# Side-chain swaps in a minibinder against a colicin-like immunity protein

The target was the self-protective colicin-like immunity protein from Actinomycetes.

Target sequence: MTTHGEHRIRTWRRPSEVTPGSAVARQLDLMRRLVDGHLTGPDFARAWLAARRDLLHGGERVREPFERALSEVFYLLDDYPIDPALRSPGDTTDEQLHQGVRDALAKLADLER

Starting binder sequence: VEELKRMLETALATYEAARNLMQRTNEDNSIDKKDKKSILKKAKKVRSGIEAAITDLNDLIEIVESQ

Here is the predicted structure of the unmutated complex.
């Protein structure tokens, strides 16, 4: 749905350009909350993937290398079972999830330079 | 451009289908734990592949529309 019909896709190259309230803004906020210890791994995974789904449907785009940093988190979550009862050796642990998200945030901070 | 947008629409539908399969699998108590893990692992790989395709389709649409 466009506000005026002129821009159907919102495109950003760095976190500071992201519109507040957007799906990407929510993804970034969730990543910060996870790293700060204010969100559990399972709660992060559920909410972050929901925001990613909204991004895929909602006409938001981020450019490289911003896109790659977010994709790395998405792929990290592919190996992270939200249900602890379904975890197996070799799956992403909570600690590995935290570290991977911290690494993604560091890459994103570098884009602001 | 219209064909690429139709491809994107199909990819999004497939993404949703994979997500629905994962949800049904998680909720189906008749599936034993080992089978759930196997189904979810493959469904996640489908989801990842489709997400990559959606990303590339959006890039391609932008390139074609800039022509």
């Amino acid at each position: 749905m466009t506000t005026h019909g002129e821009h159907r896709i919102r495109t950003w190259r760095r976190p500071s350009e992201v519109t507040p309230g957007s799906a990407v803004a929510r993804q970034l906020d969730l990543m910060r909350r996870l790293v700060d210890g204010h969100l559990t791994g399972p709660d992060f995974a559920r909410a972050w993937l929901a925001a990613r789904r909204d991004l895929l449907h909602g006409g938001e785009r981020v450019r490289e290398p911003f896109e790659r940093a977010l994709s790395e988190v998405f792929y990290l979550l592919d190996d992270y079972p939200i249900d602890p009862a379904l975890r197996s050796p070799g799956d992403t642990t909570d600690e590995q999830l935290h570290q991977g998200v911290r690494d993604a945030l560091a890459k994103l901070a570098d884009l602001e330079r | 451009v219209e064909e690429l947008k139709r491809m994107l629409e199909t990819a999004l539908a497939t993404y949703e289908a994979a997500r629905n399969l994962m949800q049904r699998t998680n909720e189906d108590n008749s599936i034993d734990k080992k089978d759930k893990k196997s189904i979810l692992k493959k469904a996640k790989k489908v989801r990842s592949g489709i997400e990559a395709a959606i990303t590339d389709l959006n890039d391609l649409i932008e390139i074609v529309e800039s022509q």

All structures and binding effects described here were predicted by computation, and none was measured.

## Thr14→Met

The variant containing Thr14→Met was predicted to bind about as tightly as the starting design. Neither side chain, on the binder's first helix, made steady contact with the target. The starting design remained the template, the best design so far and the basis for the next swap.

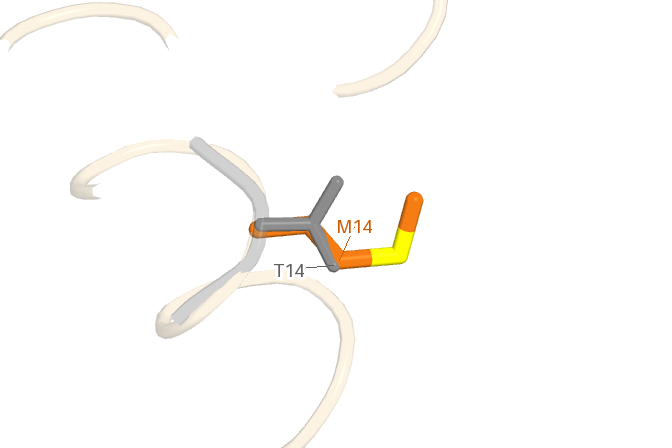
Thr14→Met, with the old side chain gray and the new one orange; target residues, otherwise blue, are too distant to appear. Dashes in these pictures mark polar contacts in a single prediction; some don't hold up in repeat predictions, and the text doesn't count them.

## Arg19→Asp and Asn58→Lys

After Arg19→Asp and Asn58→Lys, the binder was expected to bind far more tightly, and this variant became the template. On the first helix, Arg19 had pressed its positive charge against target Arg53, which Asp19 only grazed. On the second, Lys58 still lay against target Arg61, but hydrogen-bonded to the backbone of target Leu56, whereas Asn58 had bonded to Arg61. Relief of charge repulsion plausibly helped, although neither swap was tested alone.

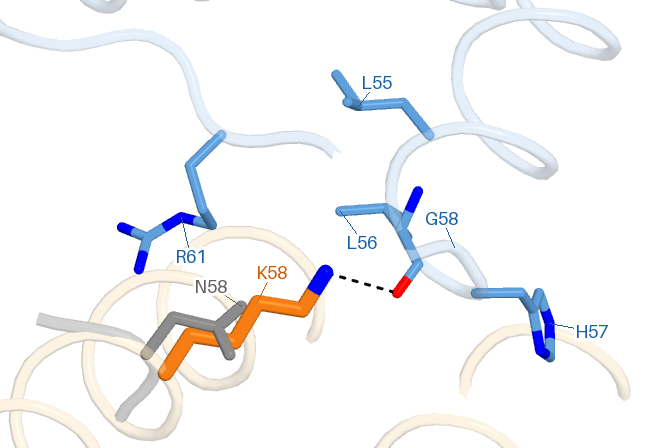
Asn58→Lys beside target Leu56, His57 and Arg61.

## Lys33→Met

Predicted binding held with Lys33→Met, and the template was kept. Both side chains reached from the second helix to Leu86 in a target loop, suggesting that this contact did not need a charge.

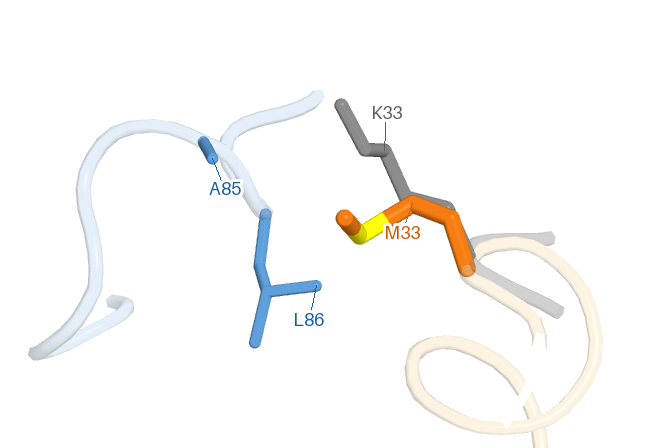
Lys33→Met near target Ala85 and Leu86.

## Lys58→Phe

Lys58→Phe made the modelled binder looser than the template. The ring touched target Ile9 and Arg61, but the hydrogen bond to the backbone of target Leu56 disappeared, as did one between binder Glu16 and target His57. A flexible, charged side chain may have suited this site better than a rigid ring.

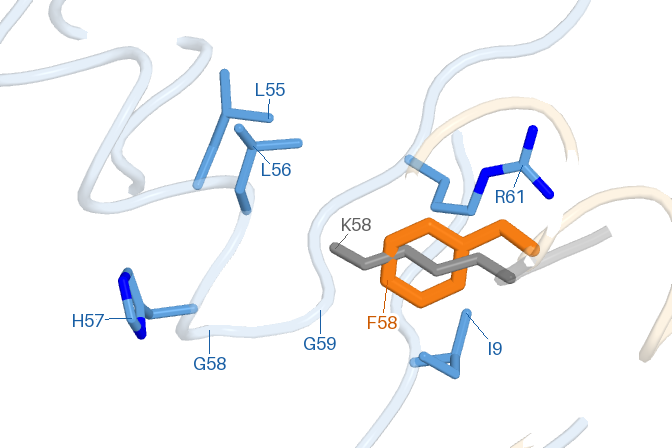
Lys58→Phe among target Ile9, Leu56 and Arg61.

## Leu12→Trp

Computed affinity fell after Leu12→Trp. On the first helix, leucine had rested against target Leu56 and His57. Tryptophan left Leu56, touched target Arg53 and hydrogen-bonded to His57, while binder Glu16 lost its packing against Arg53 and its own bond to His57. The larger side chain seemed to gain contacts at its neighbour's expense.

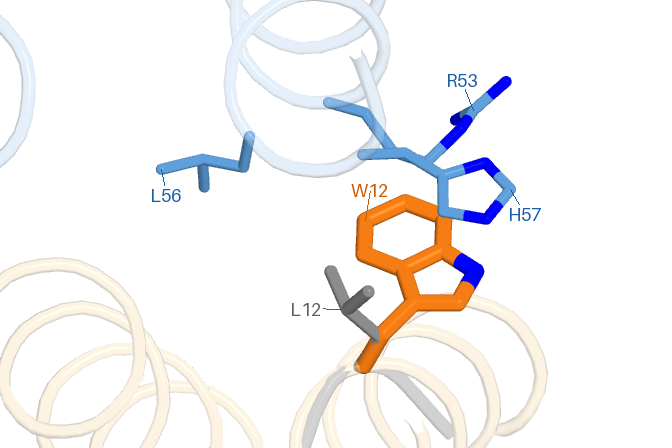
Leu12→Trp with target Arg53, Leu56 and His57.

## Lys44→Leu and Glu51→Leu

The pairing of Lys44→Leu and Glu51→Leu, both on the second helix, registered a drop in predicted affinity. Leu51 retained contact with target Leu56 and Phe74 but could not replace the salt bridge to target Arg52. Leu44 stayed against target Asp78 without lysine's hydrogen bond to the backbone of target Tyr80. These polar losses may have outweighed any relief of repulsion between binder Glu51 and target Glu67.

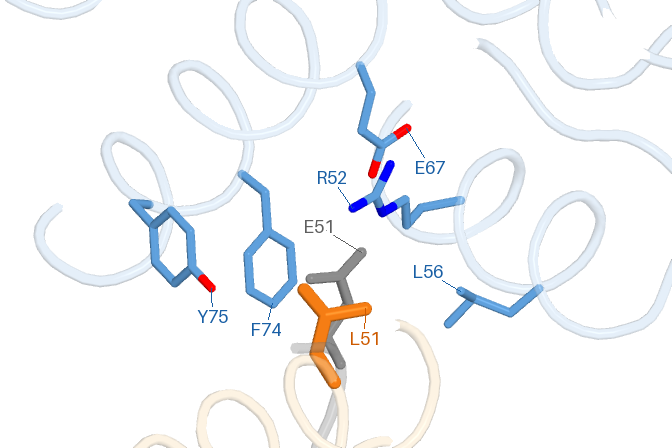
Glu51→Leu amid target Arg52, Leu56, Glu67 and Phe74.

## Lys37→Trp and Thr55→Asn

The sequence containing Lys37→Trp and Thr55→Asn was predicted to bind far more loosely. On the second helix, Lys37 had leaned on target Leu86, whereas tryptophan met target Pro81 and hydrogen-bonded to target Asp91. Asn55 bonded to target Glu67, which threonine had scarcely reached. The contacts did not explain so large a loss or show which swap caused it.

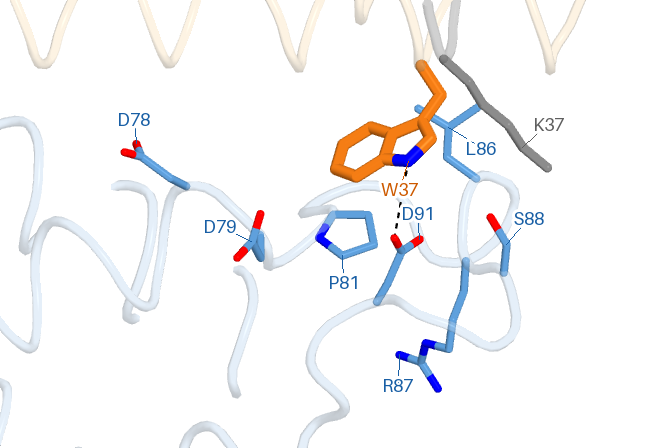
Lys37→Trp near target Pro81, Leu86 and Asp91.

## Lys5→Asp and Leu12→Ser

After Lys5→Asp and Leu12→Ser, much weaker binding was expected. Binder position 5 had no lasting target contact in either form. Ser12 still touched target His57 but no longer reached target Leu56. Lost hydrophobic packing was a plausible cause, though not an isolated one, and additional hydrogen bonds from binder Lys58 to the target backbone did not compensate.

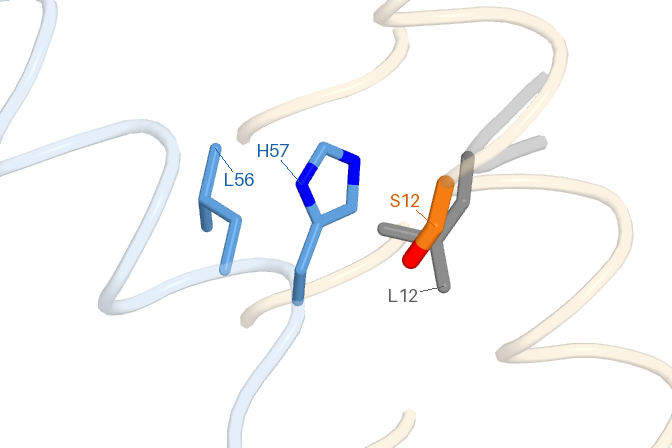
Leu12→Ser facing target Leu56 and His57.

## Lys33→Leu

Modelled binding stayed level with Lys33→Leu, leaving the template in place. Like lysine and methionine, leucine settled against target Leu86, which apparently accepted any of these carbon-rich side chains.

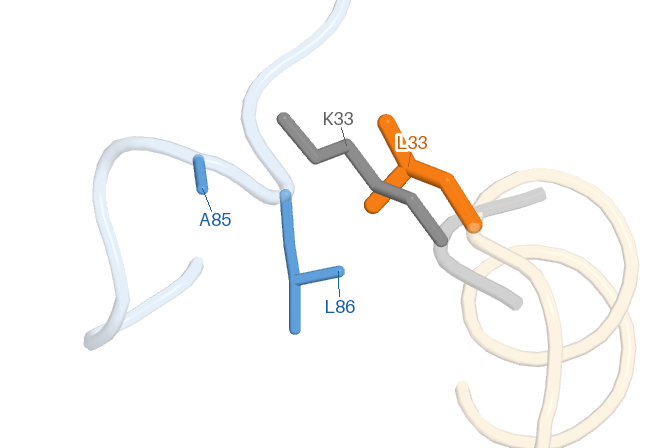
Lys33→Leu next to target Ala85 and Leu86.

## Leu12→Trp and Lys44→Met

Together, Leu12→Trp and Lys44→Met gave a binder predicted to be looser than the template. This time Trp12 kept contact with target Leu56, yet binder Glu16 again lost its packing against target Arg53 and its bond to target His57, consistent with crowding. Met44 gave up the hydrogen bond to the backbone of target Tyr80, and binder Arg47 lost its salt bridge to target Asp78. Since Leu12→Trp alone had been unfavorable, methionine's share remained unclear.

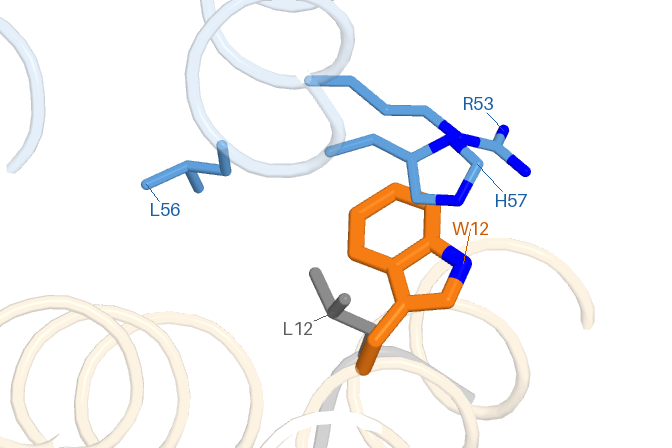
Leu12→Trp in the double variant, beside target Arg53, Leu56 and His57.

## Ile54→Tyr

Predicted affinity was sharply reduced after Ile54→Tyr. Isoleucine, on the second helix, had made a nonpolar contact with target Leu56. Tyrosine also touched that residue and hydrogen-bonded to its backbone, while binder Lys58 lost its bond there. The site probably suited a compact aliphatic group better than a long aromatic one.

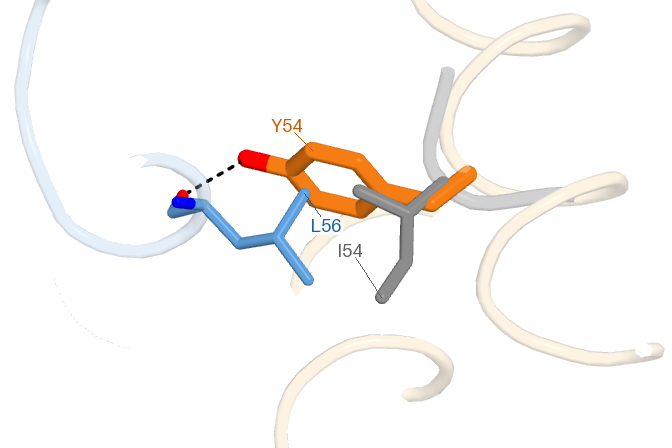
Ile54→Tyr against target Leu56.

## Lys36→Glu

For Lys36→Glu, computed affinity was essentially flat, and the swap was not retained. Both second-helix side chains touched target Leu86. Glutamate brought a like charge near target Asp83, but binder Lys37 gained a salt bridge to target Asp91 and a hydrogen bond to the Leu86 backbone. These effects may have cancelled.

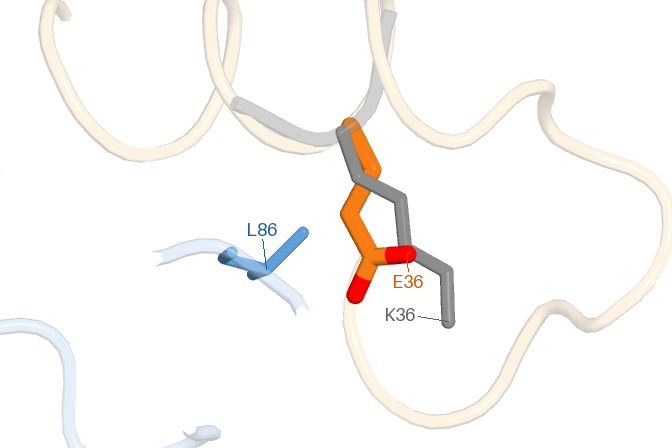
Lys36→Glu alongside target Leu86.

## Lys58→Tyr

The variant containing Lys58→Tyr was predicted to bind more loosely. Tyrosine touched target Ile9, Leu56, Gly59 and Arg61 and, unlike phenylalanine, preserved a hydrogen bond to the Leu56 backbone. Loss of that bond therefore could not explain both aromatic results, which pointed instead to lysine's charge or flexibility.

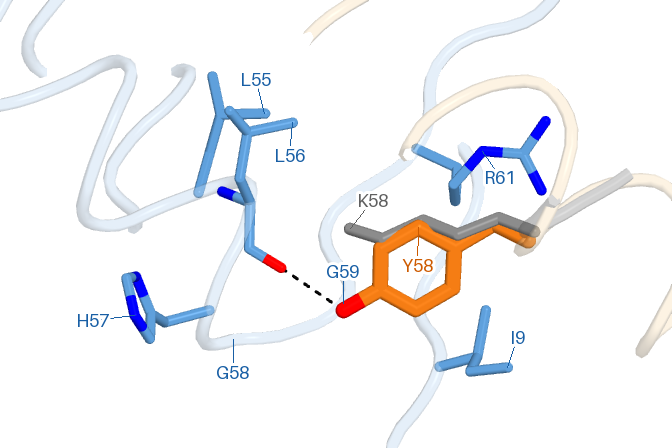
Lys58→Tyr among target Ile9, Leu56, Gly59 and Arg61.

## Arg47→Trp

After Arg47→Trp, the binder was expected to hold the target far more weakly. Both side chains extended from the second helix onto target Leu49 and Phe74, but only arginine formed a salt bridge with target Asp78. Binder Lys45 picked up a bridge to Asp78 without rescuing the variant, suggesting that it mattered to have charge and packing combined at position 47.

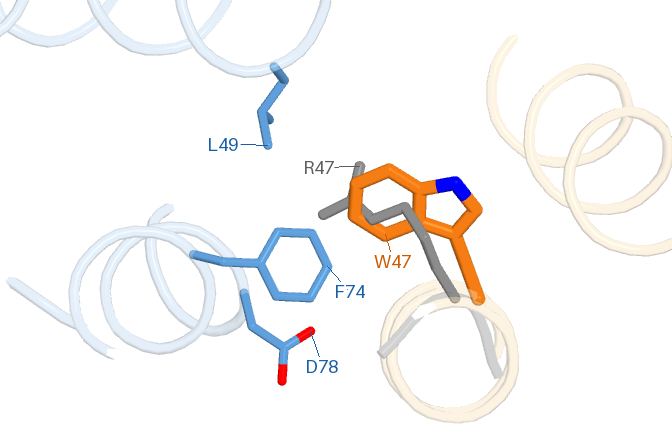
Arg47→Trp with target Leu49, Phe74 and Asp78.

## Glu16→Asp

Predicted binding improved greatly with Glu16→Asp, which joined Asp19 and Lys58 in a new template. On the first helix, aspartate kept glutamate's salt bridge to target Arg53, its hydrogen bond to target His57 and its packing against both. Elsewhere, binder Lys44 gained a bond to the backbone of target Asp78, and binder Arg47 lost contact with target Phe74. The contacts alone did not account for the gain. With one methylene fewer, aspartate may have made the same interactions at a smaller cost in flexibility.

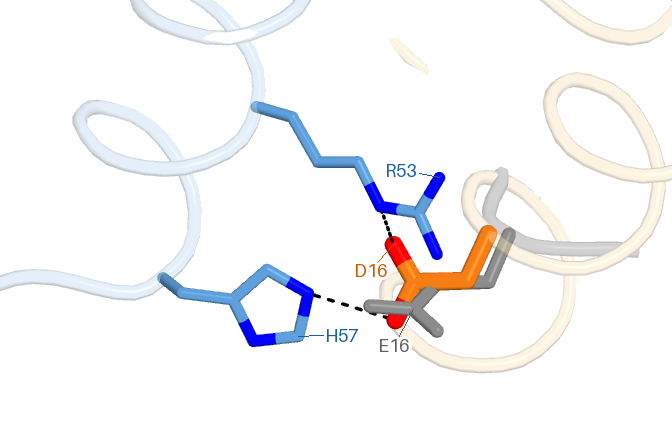
Glu16→Asp facing target Arg53 and His57.

## Tyr15→Ala and Lys44→Leu

Tyr15→Ala with Lys44→Leu made the modelled binder far looser than the new template. On the first helix, tyrosine had covered target Arg53 and Leu56, and alanine reached neither. Leu44 added contact with target Phe74 but lost the bond to the backbone of target Asp78. Binder Asn20 also lost its hydrogen bond to Arg53. Removing the ring may have unsettled this patch, although the two effects were not separated.

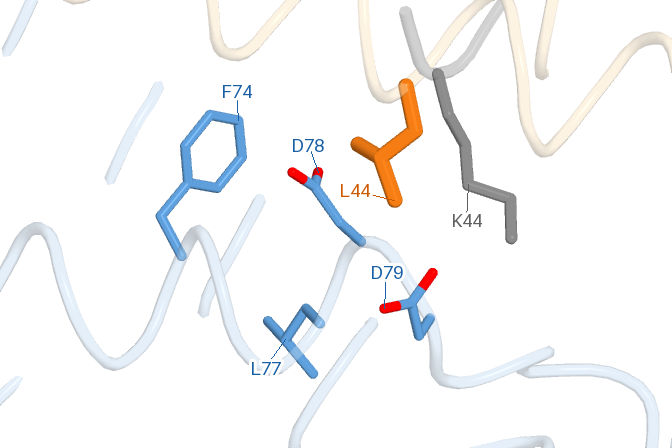
Lys44→Leu near target Phe74, Leu77, Asp78 and Asp79.

## Tyr15→Trp

Computed affinity was about the same after Tyr15→Trp, so the template kept tyrosine. Tryptophan preserved the contacts with target Arg53 and Leu56 and added target Phe74. Either aromatic side chain seemed sufficient to cover the patch.

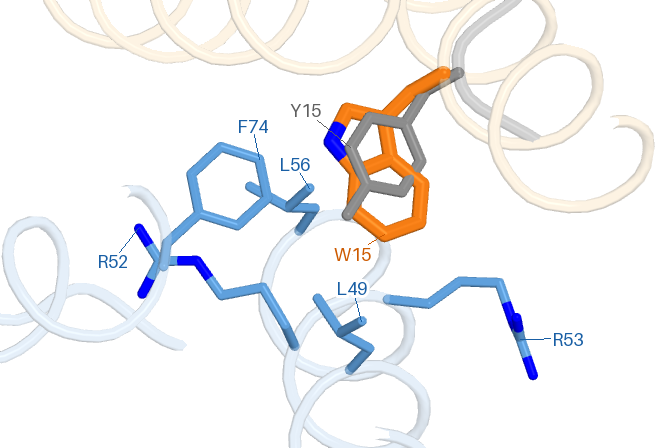
Tyr15→Trp amid target Arg53, Leu56 and Phe74.

## Tyr15→Trp and Thr55→Leu

The combination of Tyr15→Trp and Thr55→Leu registered no clear shift in predicted affinity and was not adopted. Trp15 again reached target Phe74, and Leu55 lay against target Glu67, which threonine had only brushed. The added contact brought no evident benefit, perhaps because leucine could not complement that charge.

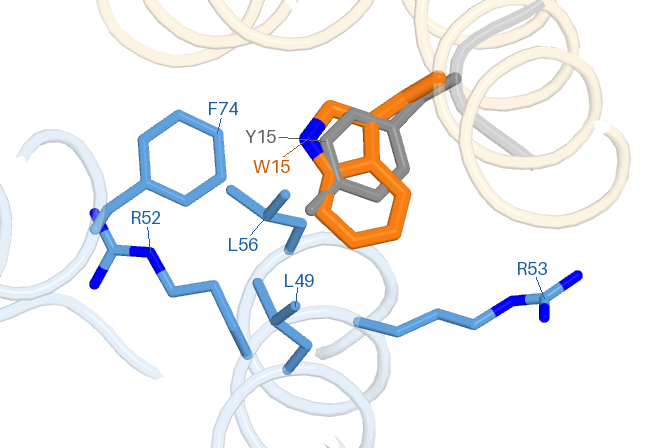
Tyr15→Trp in the double variant, with target Arg53, Leu56 and Phe74.

## What the target wants from a binder

The best design overall carried Glu16→Asp, Arg19→Asp and Asn58→Lys. It was predicted to bind far better than the start, with a confidently modelled interface.

Final sequence: VEELKRMLETALATYDAADNLMQRTNEDNSIDKKDKKSILKKAKKVRSGIEAAITDLKDLIEIVESQ

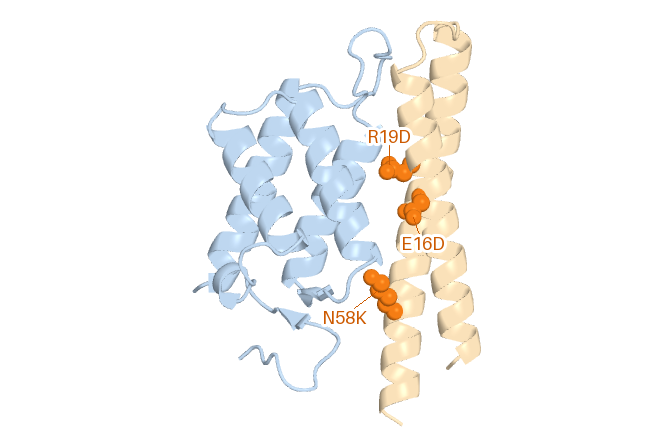
The whole final complex, with the target pale blue, the binder pale orange and the side chains from Glu16→Asp, Arg19→Asp and Asn58→Lys as orange spheres.

The predictions favored acidic and polar partners for target Arg53 and His57. Aspartate outperformed glutamate at binder position 16, and in the final complex binder Asp16 and Asp19 both formed salt bridges to Arg53, supported by a hydrogen bond from binder Asn20. Around target Leu56, they favored medium-sized aliphatic side chains at binder positions 12 and 54 and an aromatic ring at 15.

On the second helix, the predictions favored binder Arg47 opposite target Asp78, and binder Lys58 beside the backbone of target Leu56. Binder Glu51, paired with target Arg52, and binder Lys44 also appeared worth keeping, although that evidence came only from double swaps. Binder positions 14, 33 and 36 tolerated the replacements tried.

The changes to avoid were aromatic bulk at binder positions 12, 47, 54 and 58 and, less certainly, small side chains at 12 or 15, a positive charge at 19, and Trp37 combined with Asn55. Matching the size and charge of each site served predicted binding better than simply adding contacts.